# Substitutions in a nanobody against a Croceicoccus thioesterase domain-containing protein

The starting design is a nanobody that sits with all three CDR loops against a thioesterase domain-containing protein from Croceicoccus. Every structure and binding effect described here is computed, not measured.

Target: MTWTIGAADHFVGSVLGRLFVRAESDGCARVRLEPLEHHRNVNGVYHGGAILSLIDSAIFPATMLLTGKTDLNVATIDLQTQFVAPGDLDRPLDALVTLTRETGRMTFTRGVVVQDDDVVASFTALQRKIAG

Starting design: QVQLQESGGGVVGPGGSLRLACAFSGRISSNAQFAWFRQTPGEERDFVAAIILKIGMMSYGDFVEGRFTITRDNAKNTVNLQMNFLKPEDTADYYCAAANNFDDDLRFDYWGQGTQVTVSS

Computed backbone of the complex, before any changes:
């Protein structure tokens, strides 16, 4: 089932627009960003900040889909990203998020940002569970 | 225990609007999953819309076609369904449902008693 997130009055809706979220059959979550003109950088491709914002915004809804936990509250402690190719603004970006491990205090996530099969970025991230 | 009470049903002409409310109480997680379903006599329940409370993730049944909007009213502890451009085929009993756990297959633990919506030609 596909979910949407990004109400207009919040950071995601204002900066990114709506995100589309679904579980994939291979055990990752897909979070899709549709292009908007203000995602464009001076070179005519997706701004790196838009890509980073997609990754950061994707982690919590992806983790919820993958674990089924509605009471999991986290804060990002670390996010490392390699930008491996420019993102074409004529197509959506998809963050493919995998939960590497959940512990009592932490979640470990990783994945790629793709357009179809073309890898635009790779990332790893660490979140700390916080009192909900 | 979670308790759900629907309200706002009634009779409206085609093209009209109604707002349904689902008042909830009890032990609800901050990201509880809520949904609206509808049912006509002799048919299975159809999924209308779902929302995950705090995060605000939403999903809609295909037949909605942008006509309905699910929202949370934080002040009133309700989950609302704004229904616009109503058609006679929208006539049904509308049910609110809730779960404290996320279920992508839309399985719910708690159900309201329903509220009738009639769209008369």
């Amino acid at each position: 089932m596909t979910w949407t997130i990004g109400a207009a009055d919040h950071f995601v809706g204002s900066v990114l627009g709506r995100l589309f979220v679904r579980a994939e059959s291979d055990g990752c979550a897909r979070v899709r960003l549709e292009p908007l003109e203000h995602h464009r950088n001076v070179n005519g491709v997706y701004h790196g900040g838009a890509i980073l914002s997609l990754i950061d915004s994707a982690i919590f809804p992806a983790t919820m889909l993958l674990t089924g936990k509605t009471d999991l509250n986290v804060a990002t402690i670390d996010l490392q990203t390699q930008f491996v190719a420019p993102g074409d603004l004529d197509r959506p970006l998809d963050a493919l998020v995998t939960l590497t491990r959940e512990t009592g205090r932490m979640t470990f996530t990783r994945g790629v940002v793709v357009q179809d099969d073309d890898v635009v970025a790779s990332f790893t991230a660490l979140q700390r569970k916080i009192a909900g | 225990q979670v308790q759900l009470q629907e309200s706002g049903g009634g009779v409206v002409g085609p093209g009209g609007s109604l707002r349904l409310a689902c008042a909830f109480s009890g032990r609800i997680s901050s990201n509880a999953q809520f949904a609206w379903f509808r049912q006509t006599p002799g048919e299975e329940r159809d999924f209308v819309a779902a929302i995950i409370l705090k995060i605000g993730m939403m999903s809609y049944g295909d037949f909605v076609e942008g006509r309905f909007t699910i929202t949370r009213d934080n002040a009133k502890n309700t989950v609302n369904l704004q229904m616009n451009f109503l058609k006679p085929e929208d006539t049904a009993d509308y049910y609110c449902a809730a779960a404290n756990n996320f279920d992508d297959d839309l399985r719910f633990d708690y159900w309201g008693q329903g509220t009738q919506v009639t769209v008369s030609s």

Residues are numbered sequentially along each chain, not by an antibody scheme. The binder's CDR2 pairs its backbone with target T4 and lays hydrophobic side chains over target W3, I5 and a helix carrying F60, P61, M64 and L65. CDR3 also meets target W3 and L65, along with M1 and G68. CDR1 and CDR3 both hydrogen-bond to T70 in a target loop. This design is the current lead at the outset.

1. What do I51L, M57V and S59G do together? In CDR2, I51 has no lasting target contact, while M57 lies against target W3, I5, P61, M64 and L65. Binder S59 touches target M1 and W3 and hydrogen-bonds to the T2 backbone. Result: Computed binding goes down sharply. V57 reaches only target W3 and I5, and G59 loses the hydrogen bond and most of its packing. The shorter side chains probably leave this surface poorly covered, though the three effects cannot be separated.

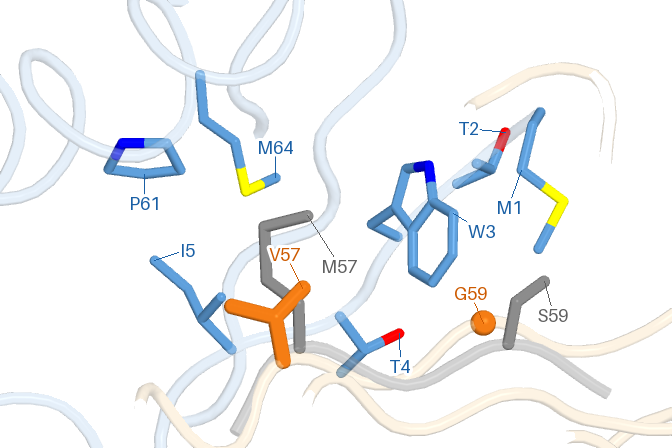
M57V and S59G near target M1 to I5, P61 and M64, with old side chains gray, new ones orange and target residues blue. Each close-up shows one of several predicted models, with close polar atoms joined by dashes; some don't hold up in repeat predictions, and the text doesn't count them.

2. How does a design with N31S and L106Y fare? N31 in CDR1 rests on target T70 and hydrogen-bonds to its backbone, and L106 in CDR3 touches target M1 and W3. Result: It scores far below the current lead. S31 bonds to the backbone of target T70 and D71, but binder S29 loses its bond to T70, and Y106 touches only target M1. The losses may outweigh the new bonds, and either substitution could be responsible.

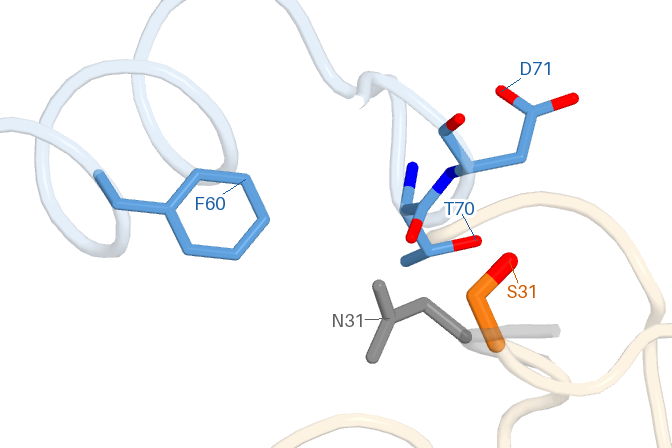
N31S beside target F60, T70 and D71.

3. What follows from M58T and S59F? Binder M58 holds target T4 through its backbone, next to the bond from S59 to target T2. Result: The pair is computed to be strongly unfavorable. T58 keeps the backbone pairing but drops a second bond to T4. F59 still covers target M1 and W3 but has no hydroxyl for T2, and binder F47 and D104 lose contacts with M1 and W3, respectively. The bulky ring may crowd this corner.

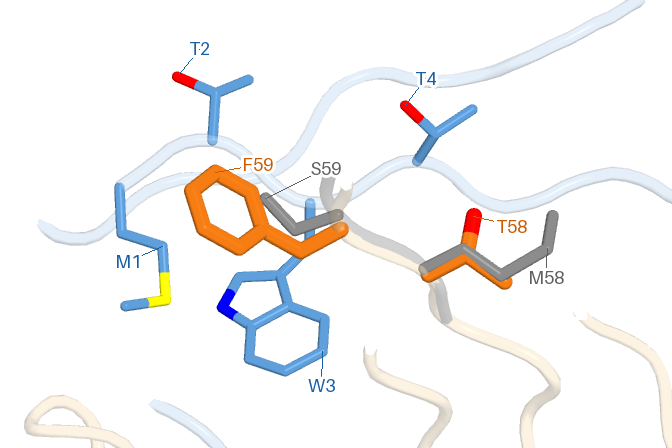
S59F and M58T beside target M1, T2, W3 and T4.

4. What does F102E do? In CDR3, F102 lies against target W3, L65 and G68 and shares a backbone hydrogen bond with G68. Result: Computed binding drops steeply. E102 gives up all of these and touches only target T70. A charged carboxylate is probably a poor match for this largely nonpolar patch.

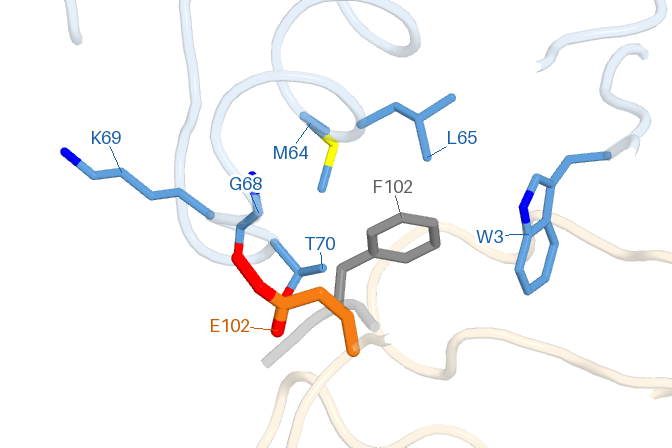
F102E among target W3, M64, L65, G68 and T70.

5. How does S29Y compare? S29 in CDR1 hydrogen-bonds to target T70. Result: The design scores below the current lead. Y29 makes no stable target contact. Tyrosine has a hydroxyl too, but likely holds it too far out to replace that of serine.

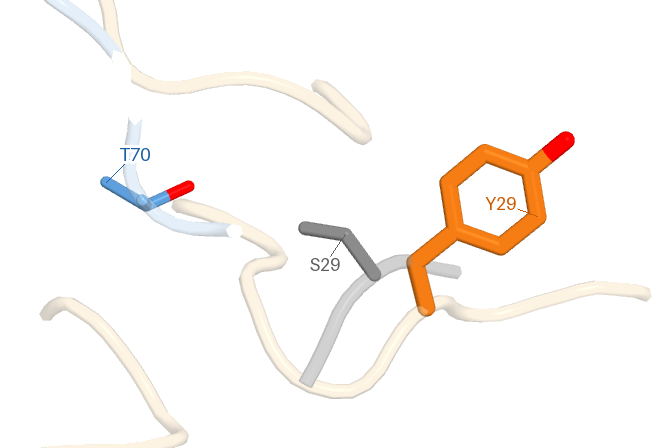
S29Y beside target T70.

6. What happens with S59M alone? Binder S59 sits against target M1 and W3 and bonds to the T2 backbone. Result: Computed binding goes down. M59 keeps the packing without the hydrogen bond, and framework residue F47 loses touch with target M1. Glycine, phenylalanine and methionine all forfeit this bond, which suggests that the small hydroxyl side chain matters.

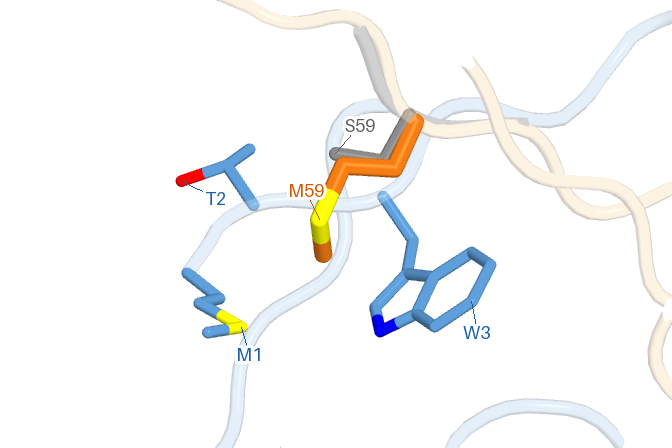
S59M beside target M1, T2 and W3.

7. What is the effect of N31Q? It lengthens by one carbon the binder side chain that bonds to the backbone of target T70. Result: The substitution is computed to be unfavorable. Q31 touches target T70 and D71 without that bond, and binder S29 and N100 lose their bonds to T70 as well. The longer amide seems to disturb the fit around this loop.

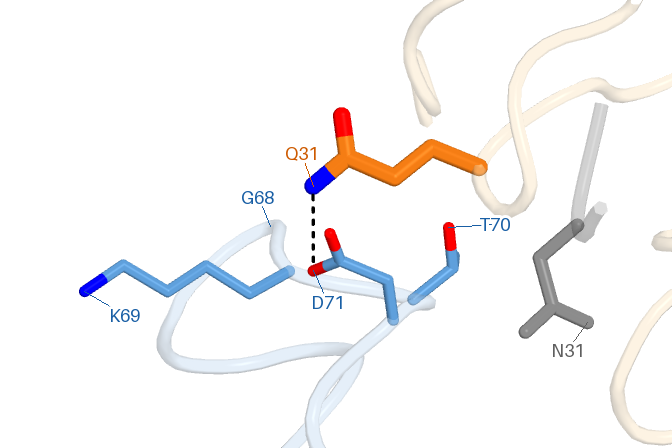
N31Q near target G68 to D71, with the old binder laid onto the new pose.

8. What do N101L and F102P do in CDR3? N101 only grazes target G68 and T70, while F102 contacts target W3, L65 and G68. Result: This design falls far below the current lead in computed binding. Both new residues touch only target T70. Proline has no backbone NH and restricts loop shape, which may explain the lost bond to G68, although N101L could contribute.

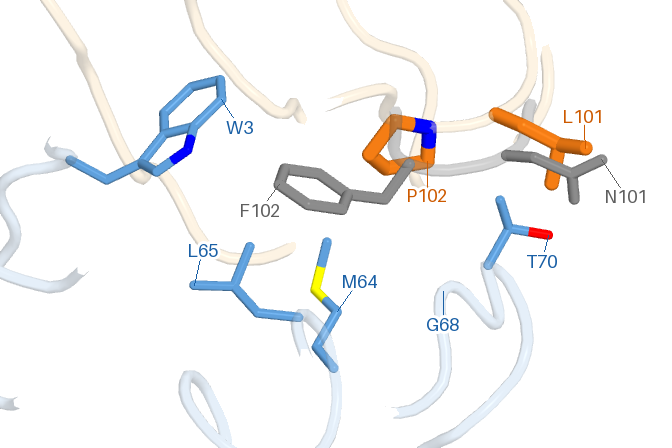
F102P and N101L near target W3, M64, L65, G68 and T70.

9. How do I52V and F102I fare? I52 in CDR2 touches target W3 and M64, and binder F102 spans target W3, L65 and G68. Result: Computed binding goes up, and this design becomes the current lead. V52 keeps only the W3 contact. I102 lies against target M64, G68 and T70 and preserves the backbone bond to G68. Binder N31 now touches target M64 and bonds to T70 backbone to backbone. A hydrophobic residue that keeps the G68 bond may seat the loops better, but neither substitution is tested alone.

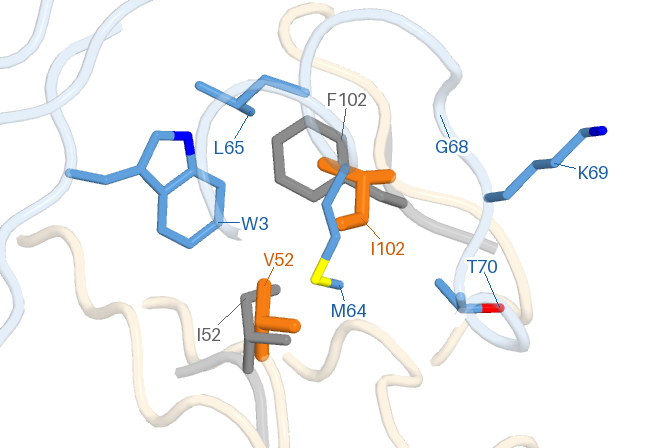
F102I and I52V among target W3, M64, L65, G68 and T70.

10. What does N101R change? Binder N101 makes only glancing contact with target G68 and T70. Result: The substitution is computed to be favorable and is carried forward. R101 touches the same residues just as lightly, so the contacts do not explain the gain.

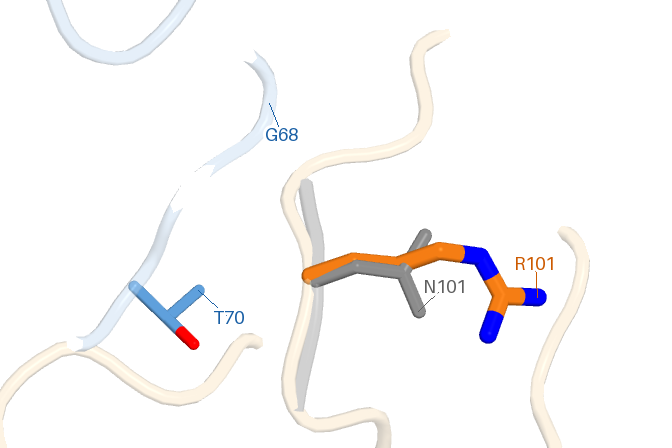
N101R near target G68 and T70.

11. What comes of N100L and D105L? In CDR3, N100 bonds through its backbone to target T70, and D105 has no persistent target contact. Result: The design scores below the current lead. L100 keeps the bond and L105 stays clear of the target, leaving no explanation in the contacts.

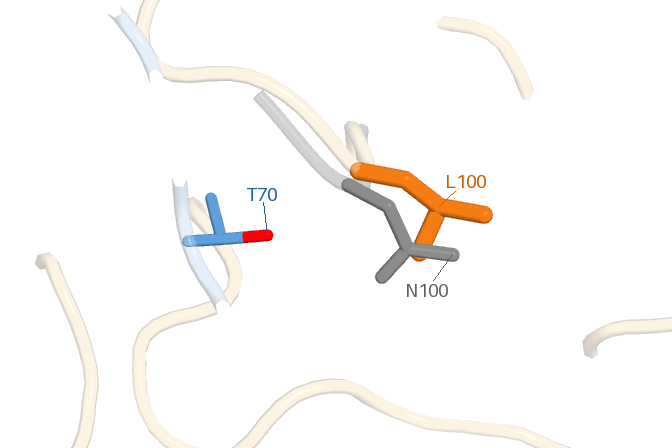
N100L beside target T70.

12. How does N31L compare? In the current lead, N31 rests on target M64 and T70 and pairs with the T70 backbone. Result: Computed binding goes down by a wide margin. L31 has no lasting target contact, and binder S29 lets go of target T70. Binder K54 trades a bond to target G132 for packing against F60 and M64. The pose appears to shift, perhaps because the polar asparagine helps hold CDR1 in place.

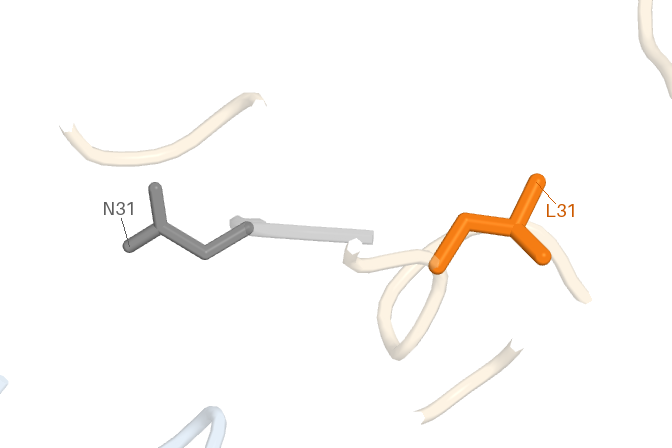
N31L, with the old binder laid onto the new pose and no target residue close enough to draw.

13. What does D104N do? D104 in CDR3 now only brushes target M1, W3, A23 and L65. Result: Computed binding is about unchanged, and the current lead keeps D104. N104 makes the same faint contacts, so the charge seems to matter little here.

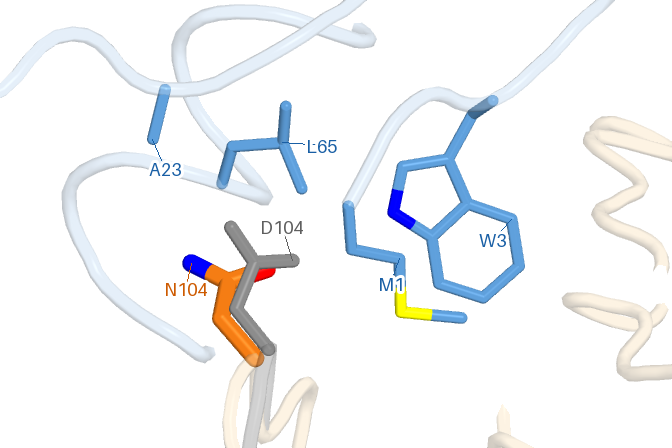
D104N near target M1, W3, A23 and L65.

14. What happens when S29T, Q33V and M58T are combined? Binder S29 bonds to target T70 and touches T70 and D71, Q33 in CDR1 touches target W3, and M58 pairs with target T4. Result: The design scores above the current lead and replaces it. T29 keeps the contacts of serine and adds a bond to the T70 backbone. V33 scarcely reaches W3, and T58 keeps the backbone pairing. Binder V52 gains target M64, and I102 gains target W3 and L65, while binder I55 loses target I5 and P61. The extra bond and packing plausibly help, but no single substitution can be credited.

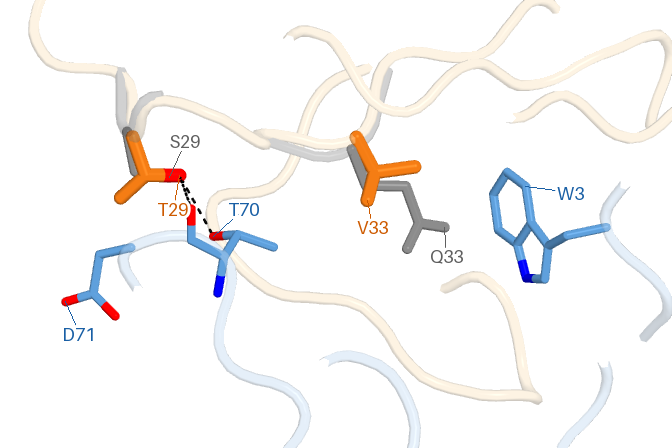
S29T and Q33V near target W3, T70 and D71.

15. What is the effect of N100Q? Binder N100 bonds to target T70 through its backbone. Result: The design scores about level with the current lead and is not kept. Q100 makes the same bond, as expected of a backbone contact. Binder R101 gains a bond to the backbone of target T67 and contact with G68, without a clear computed benefit.

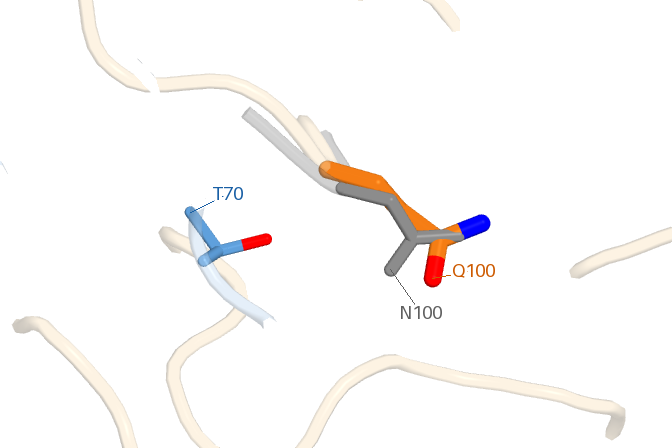
N100Q beside target T70.

The best design overall is design 14, which carries S29T, Q33V, I52V, M58T, N101R and F102I. Its computed binding is far above that of the start, and its interface is predicted with confidence.

Final design: QVQLQESGGGVVGPGGSLRLACAFSGRITSNAVFAWFRQTPGEERDFVAAIVLKIGMTSYGDFVEGRFTITRDNAKNTVNLQMNFLKPEDTADYYCAAANRIDDDLRFDYWGQGTQVTVSS

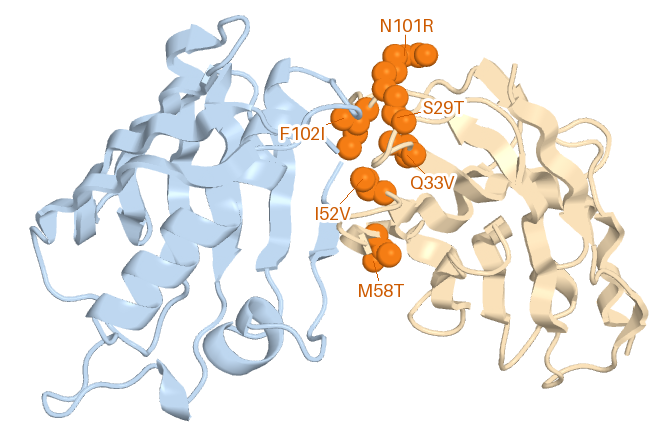
The final complex, with the target pale blue, the binder pale orange and side chains that differ from the start as orange spheres.

The predictions favor a binder that covers target W3 and the nearby helix with hydrophobic side chains, here A50, V52, I55, M57 and I102. Position 102 does best with a nonpolar residue that keeps the backbone bond to target G68. At the target's N-terminus, they favor serine at binder position 59 and backbone pairing at 58, with binder F47 and L106 against target M1. Around target T70, they favor a small hydroxyl side chain at 29, asparagine at 31 and a backbone bond from 100. Arginine is preferred to asparagine at 101, for no evident structural reason.

The same predictions argue against tyrosine at 29, glutamine or leucine at 31, methionine at 59 and glutamate at 102. Serine at 31, valine at 57, glycine or phenylalanine at 59, proline at 102, tyrosine at 106 and leucines at 100 and 105 are also suspect, though each appears only alongside other substitutions.